# Reading the interface between a minibinder and RcnR

The target was the transcriptional repressor RcnR from Citrobacter koseri: MSHTIRDKQKLKARASKIQGQVVALKKMLDEPHECAAVLQQIAAIRGAVNGLMREVIKGHLTEHIVHQSDEVKREDDLEVILKVLDSYIK

The starting design was a 94-residue minibinder: HLSRLERFVLDVIEVLGASSDPDADDDDGITVLPHPANPDITYLSIVFPGDLEAVLRVVRRVAEKHGVDLEVVEEQPEKDGSPALLVVEARPRQ

Predicted starting complex, target first:
Amino acid sequence: MSHTIRDKQKLKARASKIQGQVVALKKMLDEPHECAAVLQQIAAIRGAVNGLMREVIKGHLTEHIVHQSDEVKREDDLEVILKVLDSYIK
Amino acid sequence: HLSRLERFVLDVIEVLGASSDPDADDDDGITVLPHPANPDITYLSIVFPGDLEAVLRVVRRVAEKHGVDLEVVEEQPEKDGSPALLVVEARPRQ
Repeated sequence: MSHTIRDKQKLKARASKIQGQVVALKKMLDEPHECAAVLQQIAAIRGAVNGLMREVIKGHLTEHIVHQSDEVKREDDLEVILKVLDSYIK
Repeated sequence: HLSRLERFVLDVIEVLGASSDPDADDDDGITVLPHPANPDITYLSIVFPGDLEAVLRVVRRVAEKHGVDLEVVEEQPEKDGSPALLVVEARPRQ
């Protein structure tokens, strides 16, 4: 079983869970609601998005750093990942 | 003491066997989203591989068992490697 095929399916499943949370949020906004309740749901969605981001970074590191035998390519790919992390964390 | 909605949710989780992938950590497929301002409203987000209509039939059957009315909020069949998604709004029947 290919590692990349299984990883893609897991990423899509995480995205679908985020989609369900967003759908529920939109429906909650059609009902009387409290700001705290909306914020709690938004915080849960943010956590799920952060989880998705972590899985993508882990997969990228595995493929391009751990399994890459060429030292120059490893260094180039690490620089790309660091730029992404700097952009995201800010 | 569990409410009718809480019993419905637990039964859905049990009947659907929420943990179907041994590699999944938080991907068991069911997210319970109670309405924080209205205790008579709960959303269920169900993500699963396979037949959306079969899962919806199961959820409707469990809803009838517990006297729960459902509104289907979202149906997305399995497509392009994405699992099926079902979102329902659940309320106790009057």

The site on RcnR was mostly helical. One end was strongly basic, with Arg6, Lys10, Lys12, Arg14 and Lys17. The middle offered small or nonpolar residues, including Gly20, Val23 and Ala24, and led past Lys27 and Met28 to a loop running from Glu31 to Glu34.

All structures here were computed models, and all binding outcomes were predictions drawn from them, not measurements.

## Round 1: S82W

The first swap replaced a binder loop serine with tryptophan. The starting design could not be placed reliably on the target, so Ser82 had no assignable contacts. With S82W in place, predicted binding rose, and the swap was kept. Trp82 lay against target Lys12 and Ala15, its broad ring probably covering nonpolar surface that serine could not.

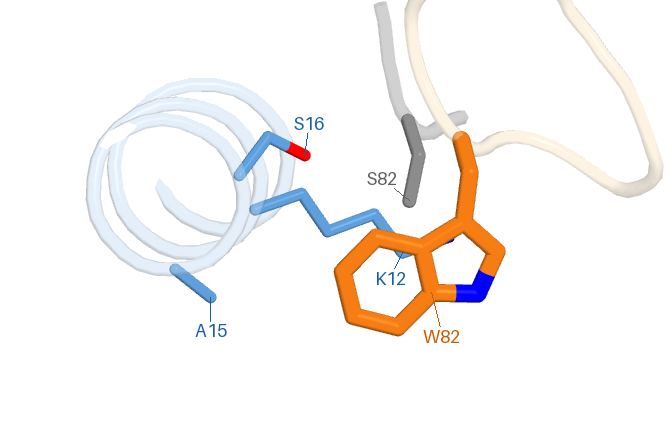
S82W beside target Lys12, Ala15 and Ser16, with the old side chain gray, the new one orange and target residues blue. Each close-up shows one of several predicted models, with close polar atoms joined by dashes; the discussion ignores those that don't recur across predictions.

## Round 2: D23N, D27V and W82N

In the binder's loops, Asp23 had grazed target Arg6, Asp27 had formed a salt bridge with Lys17, and Trp82 had covered Lys12 and Ala15. Against the best design so far, the computed outcome was negative for binding, and the swaps were dropped. No reliable pose remained. Losing two acids, the ring, or both could have been responsible.

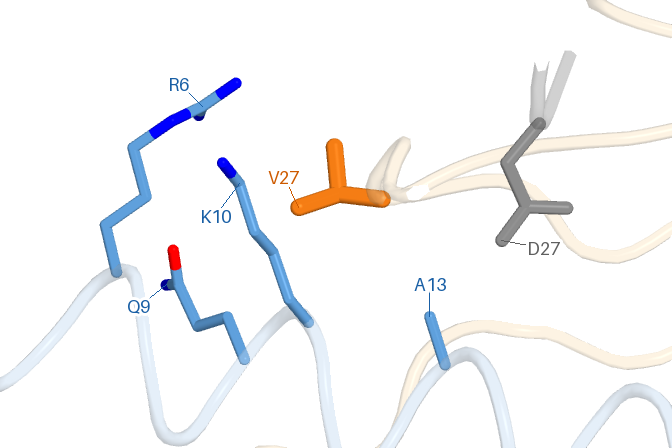
D27V with target Arg6, Gln9, Lys10 and Ala13, the old binder overlaid on the new pose.

## Round 3: V9A, D28E and W82S

Binder Val9, in the first helix, and loop residue Asp28 had no consistent target contacts, whereas Trp82 rested on target Lys12 and Ala15. The short version for this trio was likely no change in binding, so the round 1 design stayed.

Ser82 only brushed target Lys12, but Glu28 gained a salt bridge and a backbone hydrogen bond to Lys17. Those gains may have offset the missing ring.

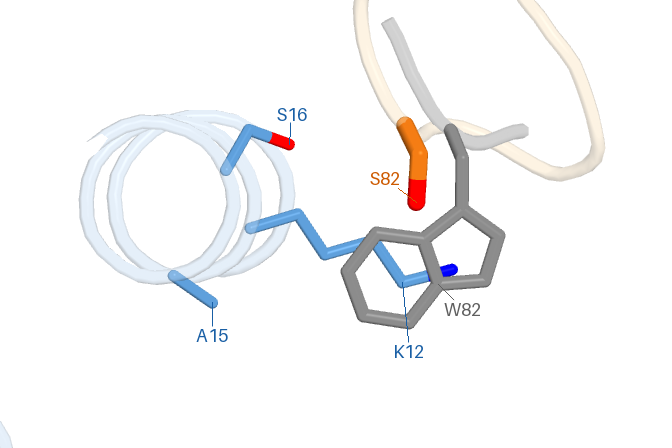
W82S beside target Lys12, Ala15 and Ser16.

## Round 4: W82G

This swap removed the binder side chain that covered target Lys12 and Ala15. The binder carrying W82G was predicted to underperform the best design so far and was discarded. It had no dependable placement, which suggested that the ring helped seat the loop, although glycine's flexibility could also have hurt.

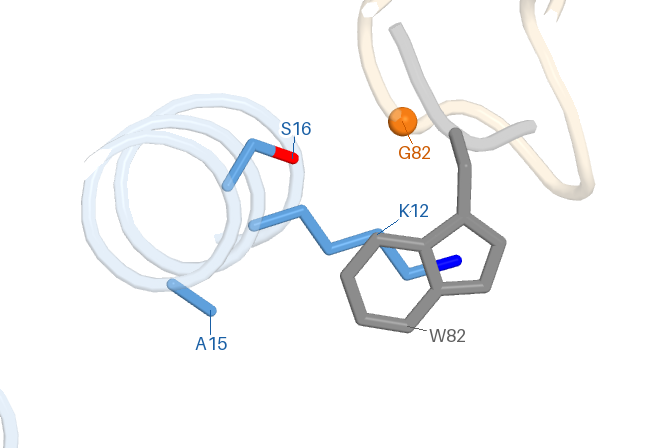
W82G beside target Lys12, Ala15 and Ser16.

## Round 5: D27E

Binder Asp27, the salt-bridge partner of target Lys17, was lengthened by one methylene. With D27E in place, modelled binding rose, and the swap was carried forward. Glu27 only skimmed target Arg6, Gln9, Lys10 and Ala13, while binder Asp25 settled against target Lys10, near the like charge of Glu55. These contacts did not clearly explain the gain.

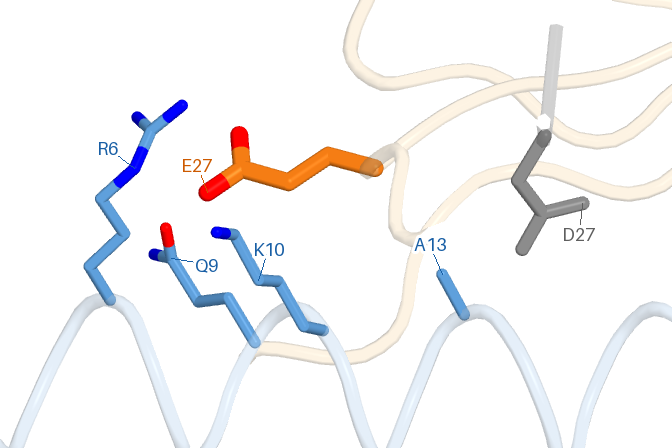
D27E with target Arg6, Gln9, Lys10 and Ala13, the old binder overlaid on the new pose.

## Round 6: L33N, Y43L and P83S

Binder Leu33, on the first strand, had touched target Gln21. Tyr43, on the second, had spanned target Ala24, Lys27 and Met28, and loop residue Pro83 had met Lys12. The computed outcome was strongly negative for binding, and the set was rejected. The binder no longer docked convincingly, plausibly because packing was disturbed in several places, though no single swap could be blamed.

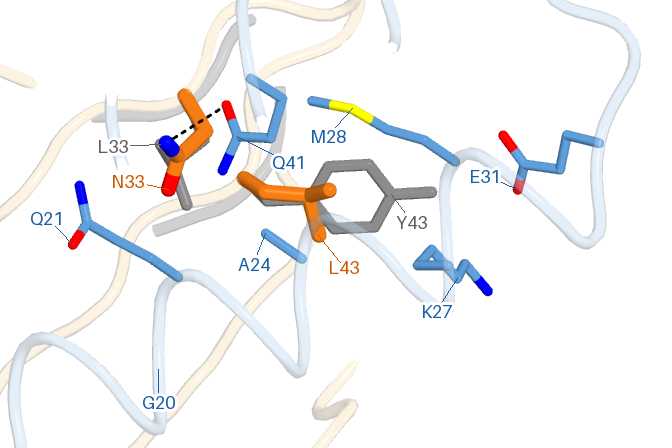
L33N and Y43L with target Gly20, Gln21, Ala24, Lys27, Met28, Glu31 and Gln41.

## Round 7: D25E

Binder loop residue Asp25 had bridged to target Lys10 and Arg14 while sitting close to Glu55. In short, D25E likely gave slightly better binding, and it was kept.

Glu25 paired with target Arg14, binder Asp26 moved against Lys10 and Arg14, and binder Ala24 gained a backbone hydrogen bond to Lys17. The longer acid may have let the loop settle a little more comfortably.

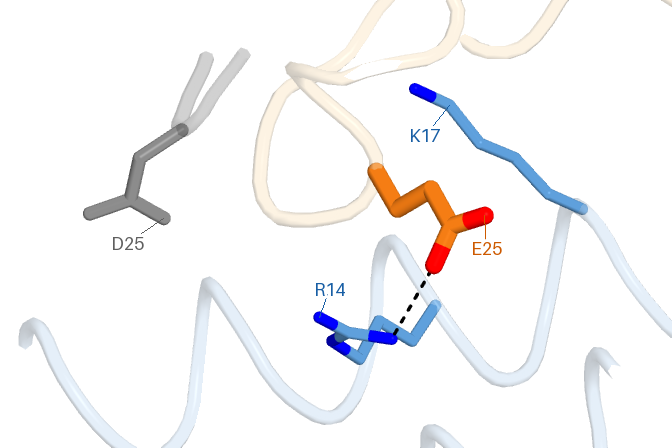
D25E with target Arg14 and Lys17, the old binder overlaid on the new pose.

## Round 8: E25D, E27L and W82N

Binder Glu25 had paired with target Arg14, Glu27 by now made a backbone hydrogen bond to Lys17, and Trp82 covered Lys12 and Ala15. This variant underperformed the best design so far in predicted binding and was set aside.

Asp25 bridged to target Lys10 and Arg14 near Glu55, Leu27 leaned on Gln9 and Lys10, and Asn82 scarcely reached Lys12. Lost aromatic packing and lost charge were both plausible costs.

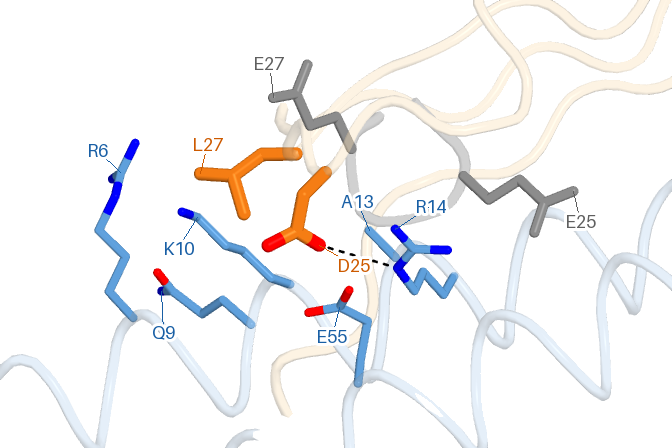
E25D and E27L with target Arg6, Gln9, Lys10, Ala13, Arg14 and Glu55, the old binder overlaid on the new pose.

## Round 9: E25D, E27D and E74Y

Binder Glu25 and Glu27 had engaged target Arg14 and Lys17 respectively, and Glu74, on the third strand, had rested on Val23. With these swaps in place, predicted binding fell, and none was kept.

Tyr74 retained target Val23 and hydrogen-bonded to Gln19, while Asp27 bridged to Lys17. Asp25, however, left target Arg14 and only grazed Lys58. That loss may have outweighed the gains, but the effects could not be separated.

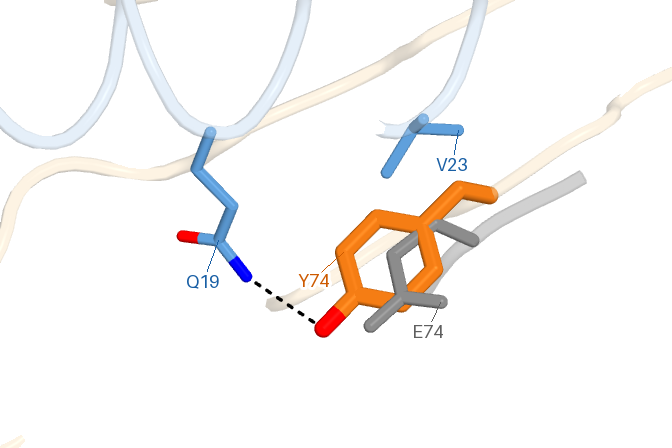
E74Y beside target Gln19 and Val23.

## Round 10: Y43R

Binder Tyr43 had lain across target Ala24, Lys27 and Met28. Against the best design so far, the computed outcome for Y43R was strongly negative for binding, so tyrosine stayed. No trustworthy pose emerged. Arginine probably fitted this largely nonpolar patch poorly and brought a positive charge toward target Lys27.

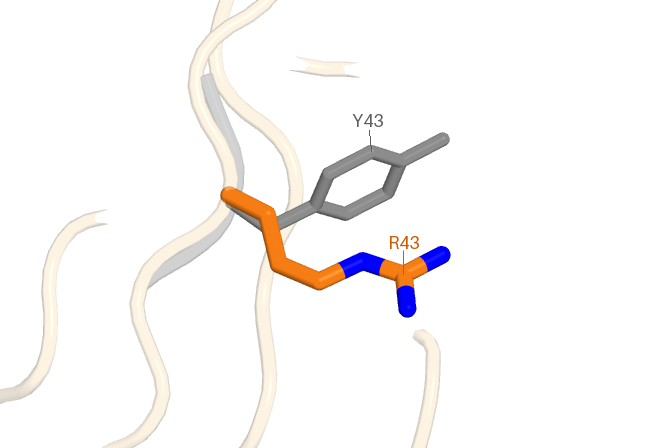
Y43R with the old binder overlaid on the new pose and no target residues drawn.

## Round 11: D26Y

Binder loop residue Asp26 had sat against target Lys10 and Arg14, close to the like charge of Glu55. The short version for D26Y was likely worse binding, and it was dropped.

Tyr26 hydrogen-bonded to target Glu55 and Lys58, but binder Ala24 and Glu27 lost their backbone bonds to Lys17, and Tyr43 lost touch with Met28. The new bonds apparently did not repay the rearrangement and the missing acid.

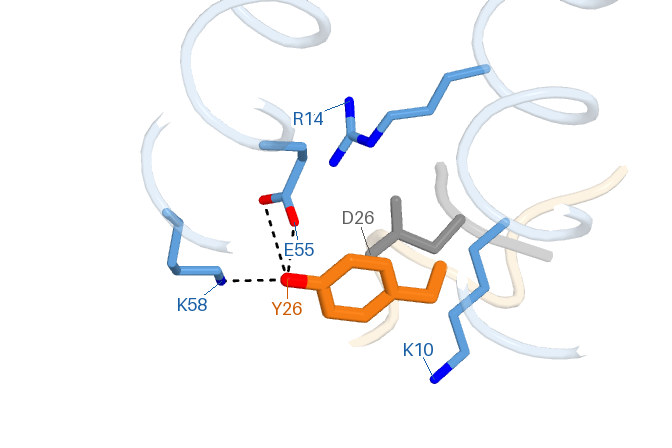
D26Y beside target Lys10, Arg14, Glu55 and Lys58.

## Round 12: E27V

Binder Glu27 had held target Lys17 through a backbone hydrogen bond. The binder carrying E27V was predicted to fall far short of the best design so far and was rejected.

Val27 made only glancing contact with target Arg6, Gln9 and Ala13, and binder Glu25 traded its Arg14 bridge for Lys10 and Lys58, near Glu55. An uncharged, branched residue probably suited neither the loop's shape nor its basic surroundings.

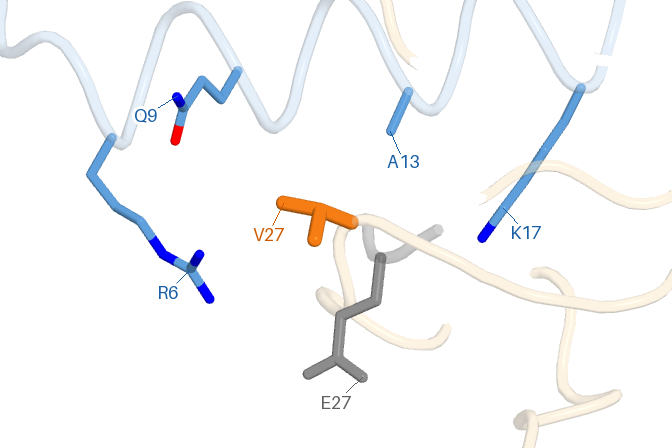
E27V beside target Arg6, Gln9, Ala13 and Lys17.

## Round 13: G81N

Binder Gly81, in the loop beside Trp82, had lightly touched target Lys12. With G81N in place, expected binding fell, so glycine stayed. Asn81 only brushed target Gln9 and Lys12, while binder Glu25 lost its bridge to Arg14. The turn may have favored glycine's backbone freedom, though the local contacts gave no clear answer.

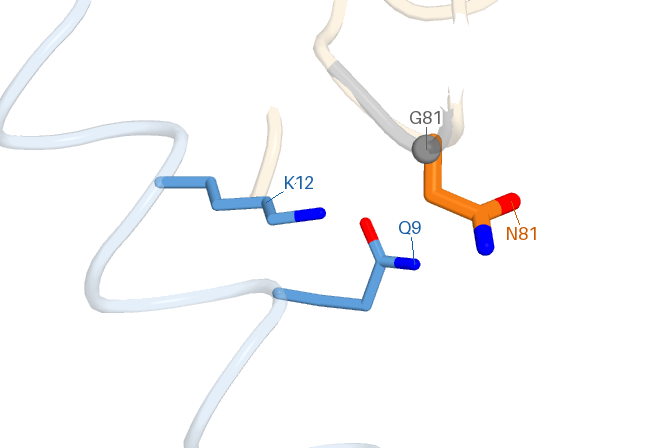
G81N beside target Gln9 and Lys12.

## Round 14: P36M

Binder Pro36, on the first strand, had nestled against target Met28 and Ala37. The computed outcome for P36M was negative for binding, and proline was retained. Met36 touched target Ala37 and Gln40 but not Met28, and binder Glu25 again lost its Arg14 bridge. Giving up proline's rigidity may have unsettled the wider fit.

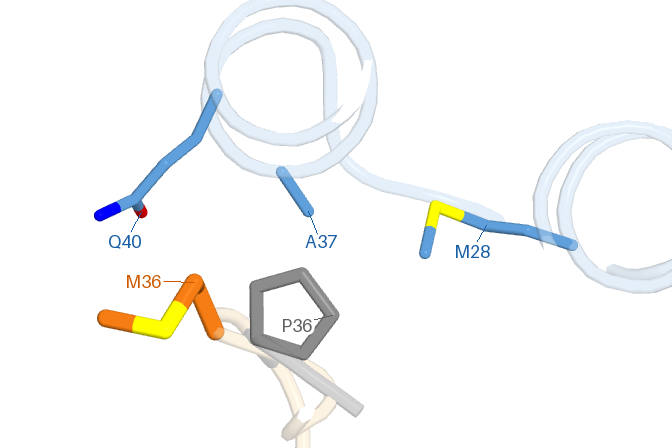
P36M beside target Met28, Ala37 and Gln40.

## Round 15: E25D, E27D and H35M

Binder Glu25 had paired with target Arg14, Glu27 had bonded to Lys17, and His35, on the first strand, had just reached Met28. In short, these swaps likely gave better binding, and all were kept.

The pose shifted. Met35 lay against target Gln41, Asp27 met Lys10, and binder Asp23 and Asp25 both bridged to Arg14. Flexible, nonpolar methionine may have let the sheet seat more favorably.

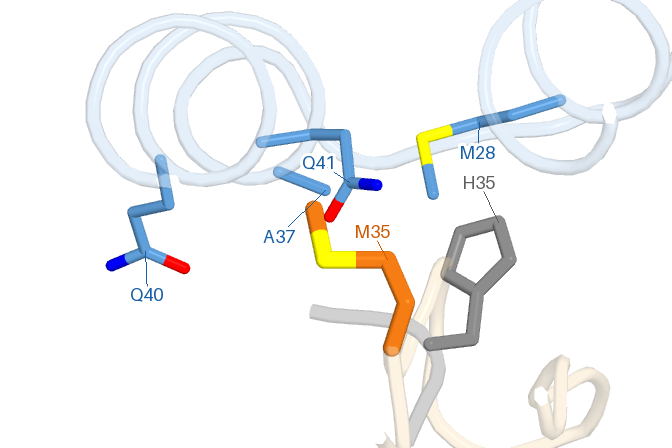
H35M beside target Met28, Ala37, Gln40 and Gln41.

## The resulting design

The round 15 design was the best overall: HLSRLERFVLDVIEVLGASSDPDADDDDGITVLPMPANPDITYLSIVFPGDLEAVLRVVRRVAEKHGVDLEVVEEQPEKDGWPALLVVEARPRQ

Its predicted binding was far better than the start's, with moderate confidence in the modelled interface. Because binder positions 25 and 27 had returned to aspartate, only S82W and H35M remained. H35M alone separated it from the round 1 design, which indirectly supported a benefit from methionine.

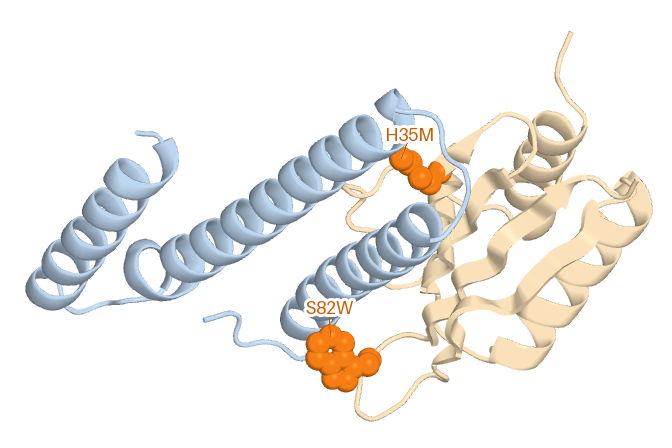
The final complex, with the target pale blue, the binder pale orange and side chains differing from the start as orange spheres.

## What RcnR wanted from a binder

The predictions favored a sheet laid over the target's helical face. Binder Tyr43 supplied a ring over target Ala24, Lys27 and Met28, with nonpolar Leu33 at Gln21 and Met35 at Gln41. Binder Leu85 and Val87 covered the area around target Gly20, Glu71 and Glu89 paired with Lys27, and Arg91 paired with Glu31, though none of these was varied.

At the basic end, the predictions favored tryptophan at binder position 82, over target Lys12 and Ala15, and an acidic loop facing Lys10, Arg14 and Lys17. Either acid served at binder positions 25 and 27, with the preferred length possibly depending on the pose.

The binder swaps most strongly disfavored on their own were arginine at 43 and valine at 27. The predictions also argued against glycine at 82, tyrosine at 26, asparagine at 81 and methionine at 36, even though the last three each reached new target residues.